A binder to topoisomerase II from Gammaproteobacteria faces a chemically mixed site. Helices, loops and a short stretch of strand present aliphatic and aromatic side chains among charged and polar ones, so the binder must cover nonpolar surface without stranding polar groups away from water or a hydrogen-bonding partner.

The target sequence is: MRKSVVTISLNSEQVLMFYKRQKERVRAVSEDGTSISLPFDIIAQFVSHHGIHGRFEISYDSSGKFKGIRKVG

The starting binder is a nanobody of 121 residues: QWQLVESGGGLVQAGGSLRLSCTASGRTFSYDVGGWYRQTAGNEREWVAFIFPGGRTSYADSVKGRFTISRDNAKNTVYLQMNSLKPEDTAVYYCARQVFVRREFKLKTYWGQGTPVTVSS

Here is the predicted structure of the unmutated complex.
């Protein structure tokens, strides 16, 4: 199981674009410096009044397949 | 099994008001984004309003100040209060409920069947 931690900060206007399906993917940089592209859908569960803000731990299996996400900060 | 049921449409004179309702029976949508879209013949569906789980609302410029989206979580219902209606508001209005499905890690959109609104001069 491989894990990456990313910080995501999307304001309310940016989140709106995803719900309108004008955007589908979020670009983030992991704490190890790697640039990653995530489907918005996997972080939609974390939406709040101010958008989506936090540190998220993303888990992948040994083949690189997405396995899960949790908010860590 | 659940259903998404829209009501409240009809014919109204310009300057009048209507309230649309969108009720989900058999399922709670307390973490969904509730929304309304509208569509006229020959055109793409146009976004009208969203209400987010935390209560934040957002509106298309064409309806700001005239339309108010709200929800009643106890009734599992999203409303669209439409005031100061104009002939340009004539359309079929569609409820949209966008729900995160944890098992699939997908944001799914469920649509109502649409309710016609006609605004006459």

Residues are numbered sequentially along each chain, not by an antibody convention. Each design mutates the best binder so far, called the incumbent, and is compared with it. However plausible they appear, the structures and binding effects described here are computed predictions, not measurements.

## Design 1: positions 105 and 107

As a result of valine in place of Phe105 and histidine in place of Leu107, much of the predicted affinity is lost. In the starting binder's CDR3, Phe105 rests on target Phe66, while Leu107 lies against target Tyr19, Asp41 and Ala44 and hydrogen-bonds through its backbone to Arg21 and Asp41. The mutant cannot be placed reliably on the target, and the loss cannot be divided between the mutations.

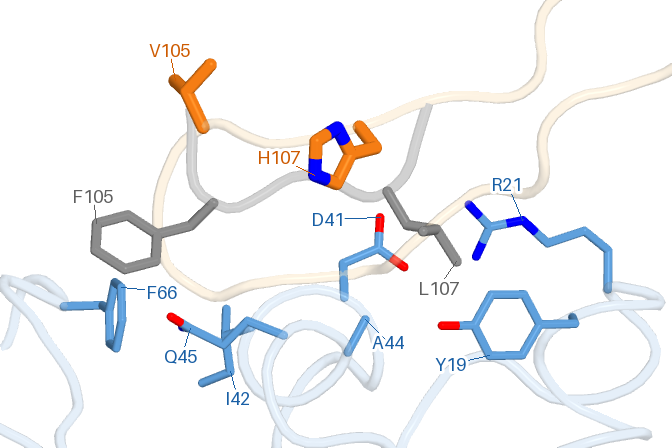
Valine in place of Phe105 and histidine in place of Leu107, superposed on the earlier pose near target Tyr19, Asp41 and Phe66, with old side chains gray, new ones orange and target residues blue. Each close-up shows one of several predicted models, with close polar atoms joined by dashes; the text counts only contacts that most of the models share.

## Design 2: position 33

For predicted binding, phenylalanine in place of Val33 is very harmful. This CDR1 valine touches target Tyr19, and the mutant has no dependable binding geometry. A large ring may not fit where the compact valine sits.

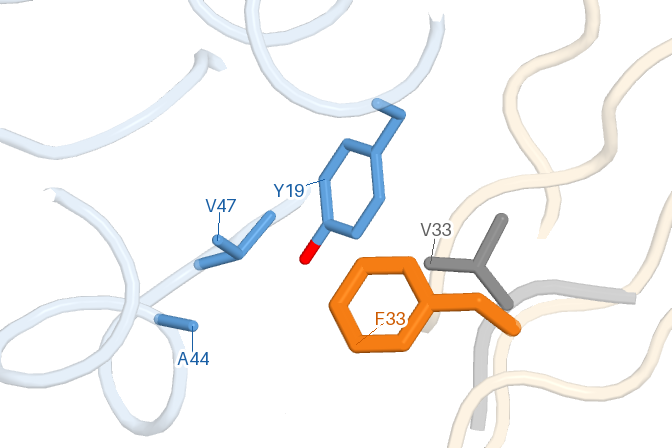
Phenylalanine in place of Val33, with target Tyr19, Ala44 and Val47.

## Design 3: position 56

When asparagine is introduced in place of Arg56, modelled binding holds roughly steady. The CDR2 arginine forms a salt bridge with target Glu13, hydrogen-bonds to Ser12 and touches His49. Asparagine exchanges these for a hydrogen bond to the backbone of target His49. The salt bridge thus appears dispensable, but without a gain the mutation is not carried forward.

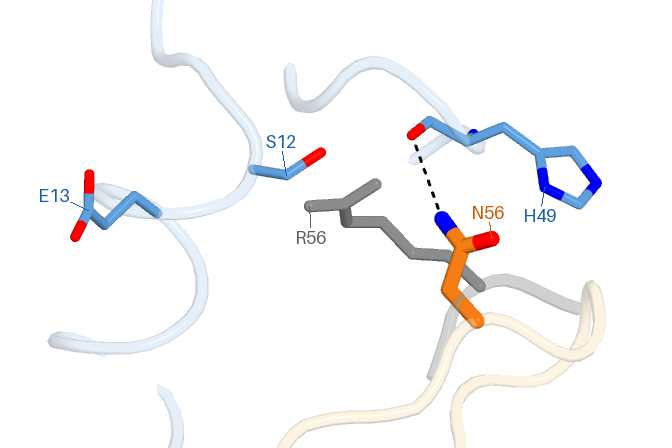
Asparagine in place of Arg56, with target Ser12, Glu13 and His49.

## Design 4: position 105

The design with arginine in place of Phe105 shows greatly reduced predicted binding. Arginine still lies against target Phe66, reaches Lys67 and hydrogen-bonds to the backbone of both, so the contacts alone do not explain the loss. The new bonds may fail to repay the cost of stripping water from a charged group.

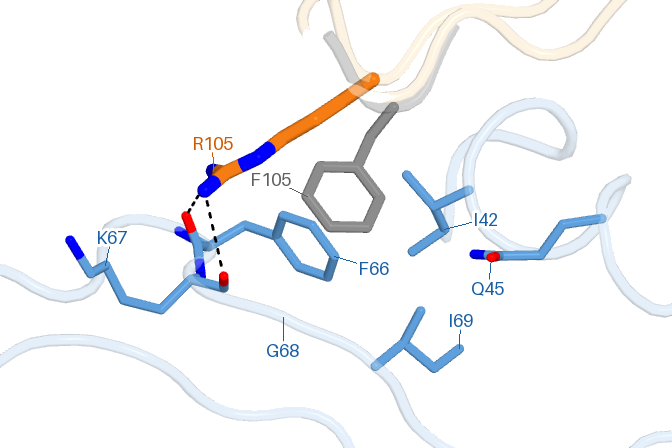
Arginine in place of Phe105, with target Ile42, Phe66 and Lys67.

## Design 5: positions 50 and 107

The effect of tyrosine in place of Phe50 and phenylalanine in place of Leu107 is to reduce computed binding sharply. The nanobody adopts a different pose. Its residue 50, in CDR2, leaves target Leu16, Tyr19 and Lys20 for Ala44 and the backbone of Gln45. Its residue 107 gives up the hydrogen bonds to target Arg21 and Asp41 and settles among Ser12, Val15, Leu16, Tyr19 and Val47, with a backbone bond to His49. The original arrangement apparently cannot accommodate this pair.

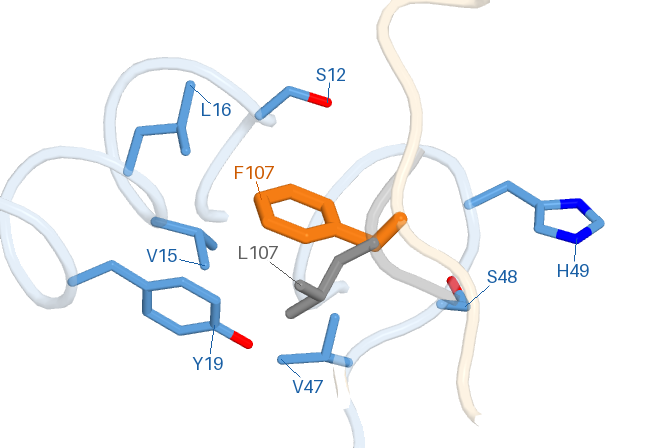
Phenylalanine in place of Leu107, with the old binder superposed on the new pose near target Leu16, Tyr19 and Val47.

## Design 6: position 100

According to the prediction, tyrosine in place of Phe100 makes the binder no better or worse at holding the target. This CDR3 ring keeps its contact with target Gln45, adds a hydrogen bond to it and also meets Ala44. A hydrogen bond that merely replaces one to water often yields little, which may be the case here. Phe100 stays.

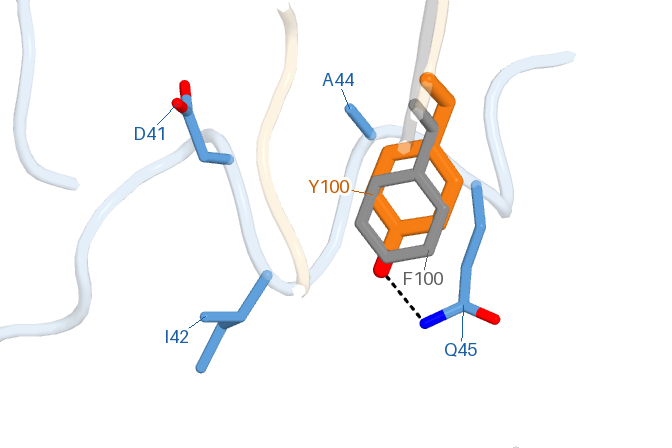
Tyrosine in place of Phe100, with target Ala44 and Gln45.

## Design 7: position 107

With phenylalanine in place of Leu107 as the only mutation, predicted affinity falls steeply. Leucine fits among target Tyr19, Asp41 and Ala44, whereas the mutant yields no trustworthy complex. The rigid ring is probably too bulky for this space, and it could by itself account for the loss in design 5.

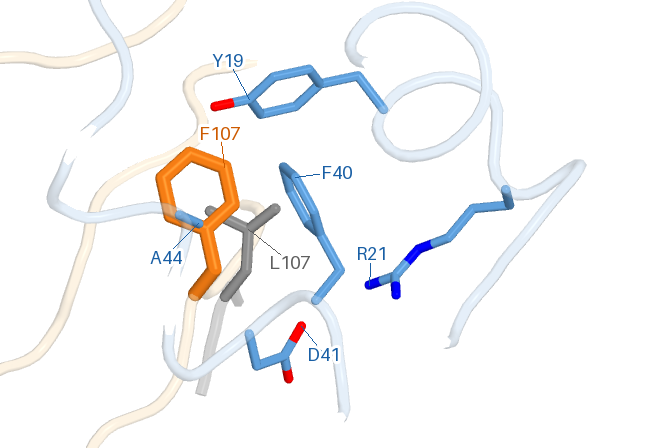
Phenylalanine in place of Leu107, with target Tyr19, Arg21, Asp41 and Ala44.

## Design 8: positions 58 and 107

Phenylalanine in place of Ser58, together with valine in place of Leu107, is beneficial for predicted binding. In CDR2, serine touches only target Leu16, while phenylalanine extends over Ser12 and Glu13 as well. Valine loses target Ala44 but keeps the packing on Tyr19 and Asp41 and the backbone hydrogen bonds to Arg21 and Asp41. Binder Phe52 also gains contact with target Val15.

Broader coverage of the target helix is a plausible cause, although neither mutation is tested alone. This design becomes the incumbent, and both mutations are carried forward.

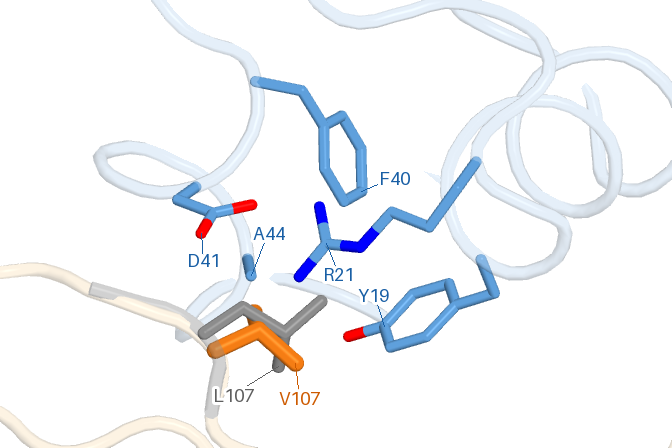
Valine in place of Leu107, with target Tyr19, Arg21 and Asp41.

## Design 9: positions 50 and 100

When serines are introduced in place of Phe50 and Phe100, modelled binding declines. Phe50 spans target Leu16, Tyr19 and Lys20, but Ser50 only grazes Leu16. Ser100 trades packing on target Gln45 for a hydrogen bond to its backbone and contact with Ala44. Binder Phe52 also shifts from target Tyr19 toward Ser12, and binder Arg102 touches target Gln45 without its former hydrogen bond. Lost aromatic packing is a likely cause, though each mutation's share is unknown.

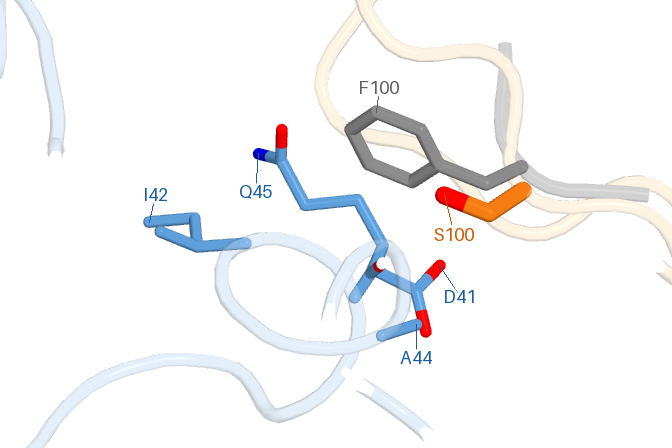
Serine in place of Phe100, with target Ala44 and Gln45.

## Design 10: positions 52 and 107

The design with tyrosines in place of Phe52 and Val107 shows far weaker predicted binding. In the incumbent, Phe52 of CDR2 occupies a nonpolar patch formed by target Val15, Leu16, Tyr19 and Val47, and Val107 adjoins target Tyr19 and Asp41. The mutant's placement is too uncertain to assign contacts. Crowding at position 107 would agree with design 7, but the added hydroxyl at position 52 may contribute.

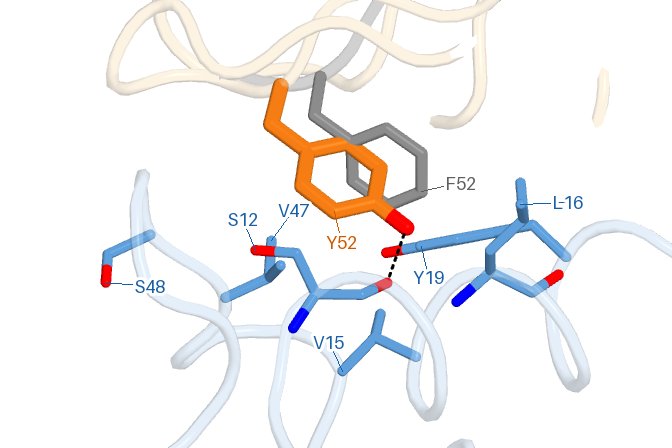
Tyrosine in place of Phe52, with target Val15, Leu16, Tyr19 and Val47.

## Design 11: position 52

Relative to the incumbent, valine in place of Phe52 greatly reduces computed binding. Valine retains target Tyr19 but no longer reaches Val15, Leu16 or Val47. Binder Phe58 also loses target Glu13, and binder Val107 loses target Tyr19, while new contacts from binder Tyr31 to target Ala44 and Val47 do not compensate. Hydrophobicity without the reach of the ring seems insufficient.

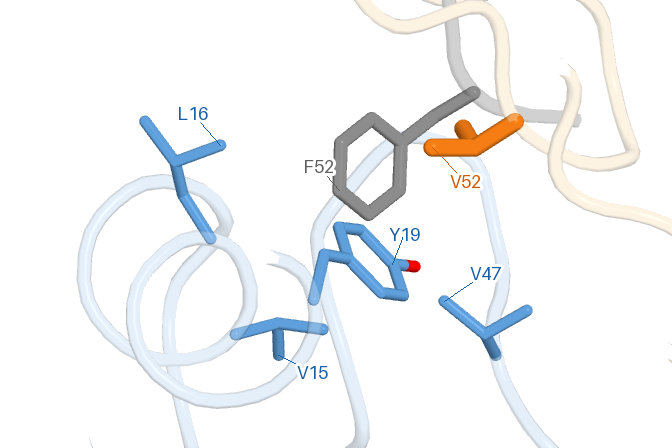
Valine in place of Phe52, with target Val15, Leu16, Tyr19 and Val47.

## Design 12: position 105

According to the prediction, tryptophan in place of Phe105 makes the binder better at holding the target. In the incumbent, phenylalanine contacts target Ile42 and Phe66. The larger indole keeps both and extends to Gly68 and Ile69 on the target strand, probably burying more nonpolar surface without the charge that arginine brings. Trp105 joins Phe58 and Val107 in the new incumbent.

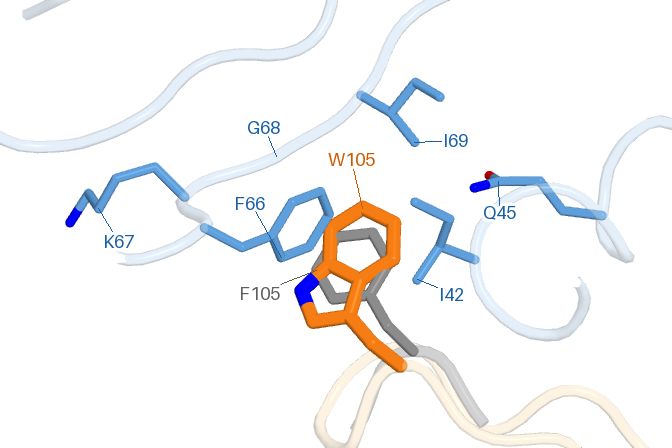
Tryptophan in place of Phe105, with target Ile42, Phe66, Gly68 and Ile69.

## Design 13: position 52

As a result of serine in place of Phe52, predicted affinity drops. Of the target patch that the ring covers, serine only brushes Tyr19, and binder Phe58 again loses target Glu13. Binder Tyr31 and Pro53 gain contact with target Val47, which may partly offset the missing ring.

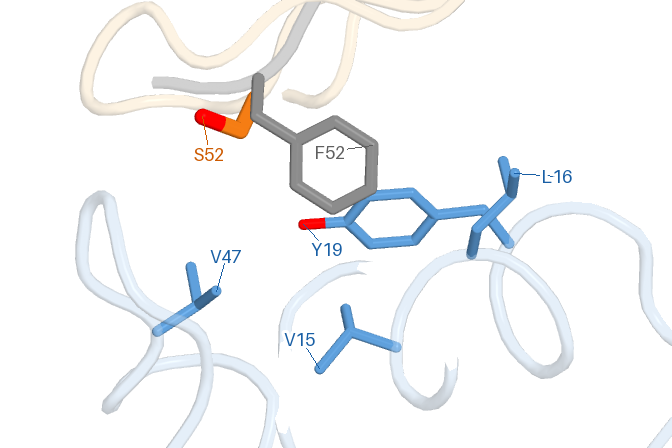
Serine in place of Phe52, with target Val15, Leu16, Tyr19 and Val47.

## Design 14: position 105

For modelled binding, aspartate in place of Trp105 is severely harmful. Contact with target Ile42, Gly68 and Ile69 disappears, leaving only Phe66. A short carboxylate covers little surface and is costly to dehydrate. Taken with the arginine result, this suggests that the patch suits neither sign of charge.

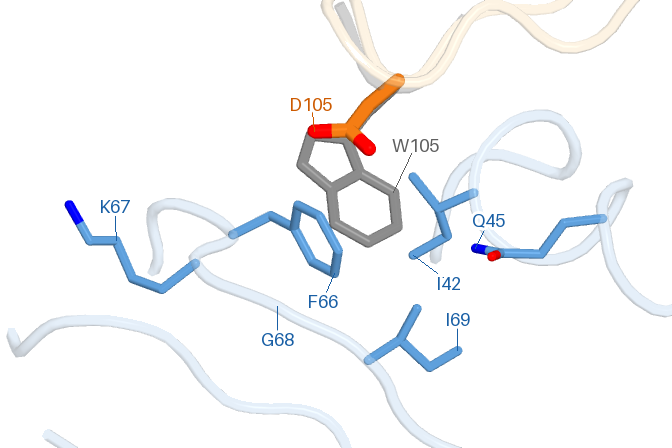
Aspartate in place of Trp105, with target Ile42, Phe66 and Ile69.

## Design 15: positions 50 and 54

When leucine is introduced in place of Phe50 and aspartate in place of Gly54, predicted binding declines steeply. Leucine keeps target Leu16 and Tyr19 but loses Lys20. In the same CDR, aspartate packs against and hydrogen-bonds to target His49, which glycine scarcely reaches. Binder Tyr37 and Arg56 gain hydrogen bonds to the target backbone, yet binder Trp47 parts from target Leu16, and binder Phe58 from target Ser12 and Glu13. The polar gains apparently fail to replace this packing, though neither mutation can be singled out.

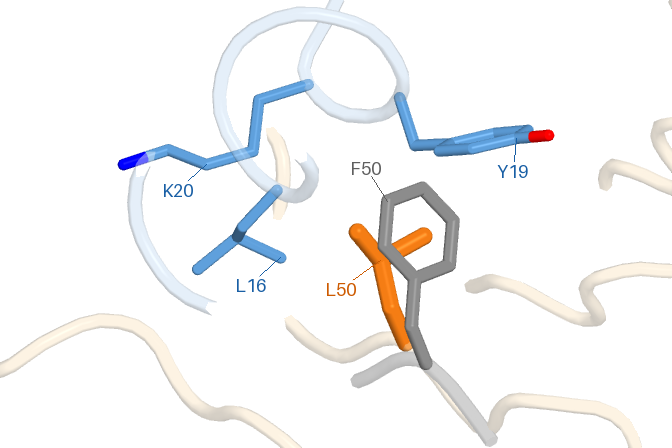
Leucine in place of Phe50, with target Leu16, Tyr19 and Lys20.

## Design 16: position 31

The design with isoleucine in place of Tyr31 shows essentially unchanged predicted binding. The CDR1 tyrosine makes only glancing contact with target Ala44 and Gln45, and isoleucine sits more closely against Gln45. The position appears peripheral, and the incumbent keeps its tyrosine.

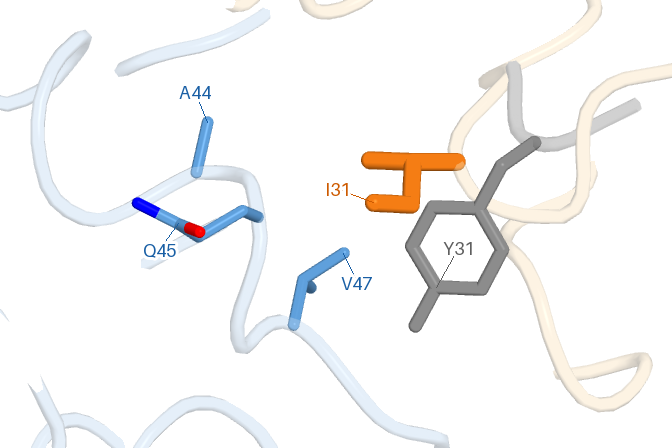
Isoleucine in place of Tyr31, with target Ala44, Gln45 and Val47.

## Design 17: positions 58 and 105

The effect of serine in place of Phe58 and glycine in place of Trp105 is a large reduction in computed binding. Serine, the starting residue, again touches only target Leu16, giving up Ser12 and Glu13. Glycine has no side chain to cover target Phe66, Gly68 and Ile69, and merely skims Asp41 and Ile42. The loss probably reflects reduced burial, in unknown proportion between the two sites.

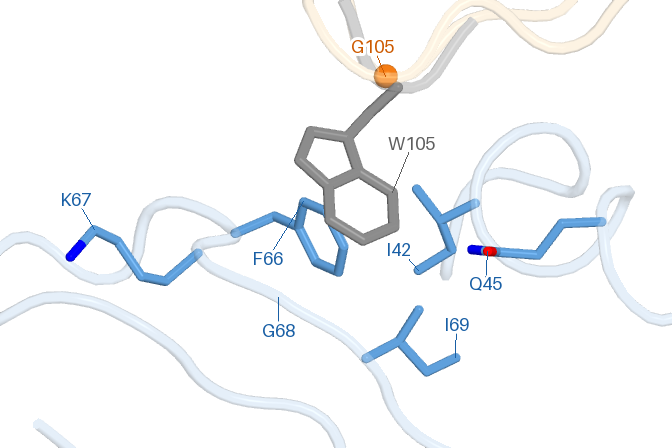
Glycine in place of Trp105, with target Ile42, Phe66, Gly68 and Ile69.

## Design 18: position 52

According to the prediction, aspartate in place of Phe52 makes the binder worse at holding the target. Aspartate touches and hydrogen-bonds to target Tyr19 but gives up Val15, Leu16 and Val47, and binder Gln98 loses its packing on that tyrosine. As with serine, binder Tyr31 and Pro53 pick up target Val47. The missing ring is again the likely cause, although the contacts do not clearly explain why these polar residues cost less than valine does in the earlier incumbent.

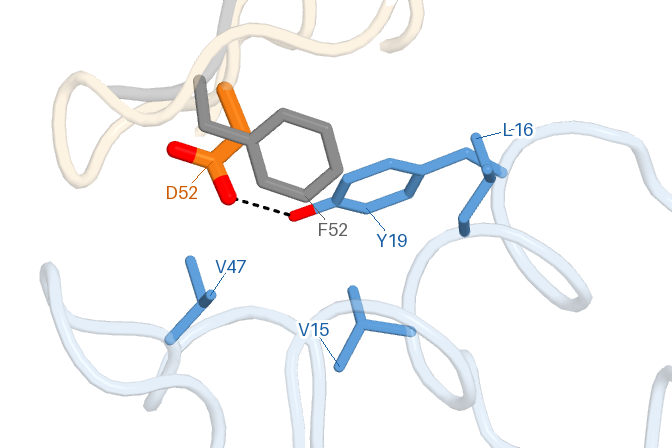
Aspartate in place of Phe52, with target Val15, Leu16, Tyr19 and Val47.

## Design 19: positions 52 and 58

As a result of histidine in place of Phe52 and tyrosine in place of Phe58, much predicted affinity is lost. Histidine leaves the target helix for Val47 and Ser48, hydrogen-bonding to the Val47 backbone. Tyrosine keeps target Ser12 and Leu16, exchanges Glu13 for Tyr19 and bonds to the Ser12 backbone. Both rings are more polar than phenylalanine and may find hydrogen bonds at the expense of packing, but their effects are not separable.

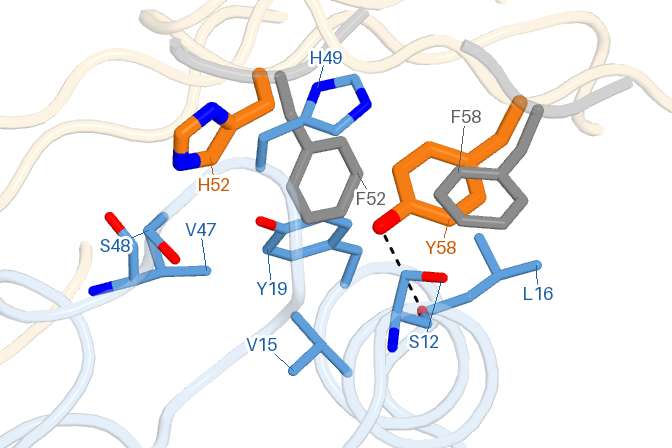
Histidine in place of Phe52 and tyrosine in place of Phe58, with target Ser12, Leu16, Tyr19 and Val47.

## The resulting binder and the demands of the site

The best binder overall is design 12, with phenylalanine in place of Ser58, tryptophan in place of Phe105 and valine in place of Leu107. It is predicted to bind better than the starting nanobody, and its interface is modelled with confidence.

Its sequence is: QWQLVESGGGLVQAGGSLRLSCTASGRTFSYDVGGWYRQTAGNEREWVAFIFPGGRTFYADSVKGRFTISRDNAKNTVYLQMNSLKPEDTAVYYCARQVFVRREWKVKTYWGQGTPVTVSS

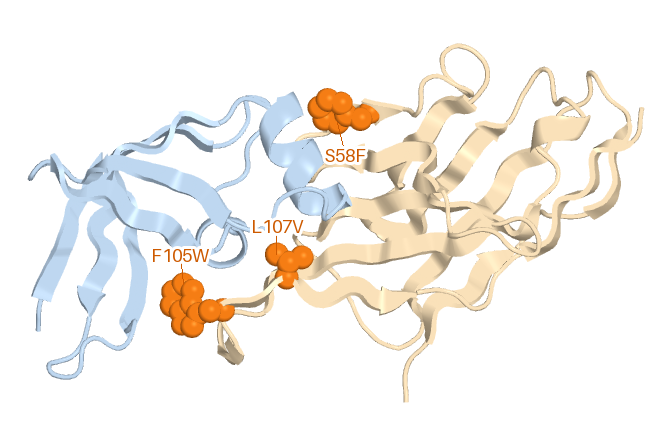
The whole final complex, with the target pale blue, the binder pale orange and binder Phe58, Trp105 and Val107 as orange spheres.

The predictions favor broad aromatic coverage of two target regions. On the helix bearing target Leu16 and Tyr19, they favor phenylalanine at binder positions 50, 52 and 58, alongside Val33 and framework Trp47. The evidence is most direct for Phe52, since positions 50 and 58 change only in paired mutations. On the patch around target Ile42, Phe66 and Ile69, they favor a large, uncharged aromatic at binder position 105, with tryptophan ahead of phenylalanine.

Between these regions, the predictions favor a compact aliphatic residue at binder position 107, valine or leucine, with its backbone bonded to target Arg21 and Asp41. Binder positions 31, 56 and 100 each tolerate the one mutation tested there alone. The changes to avoid are aromatic bulk at positions 33 and 107, charge at position 105, small side chains at position 52, and, more generally, new hydrogen bonds obtained at the expense of nonpolar packing.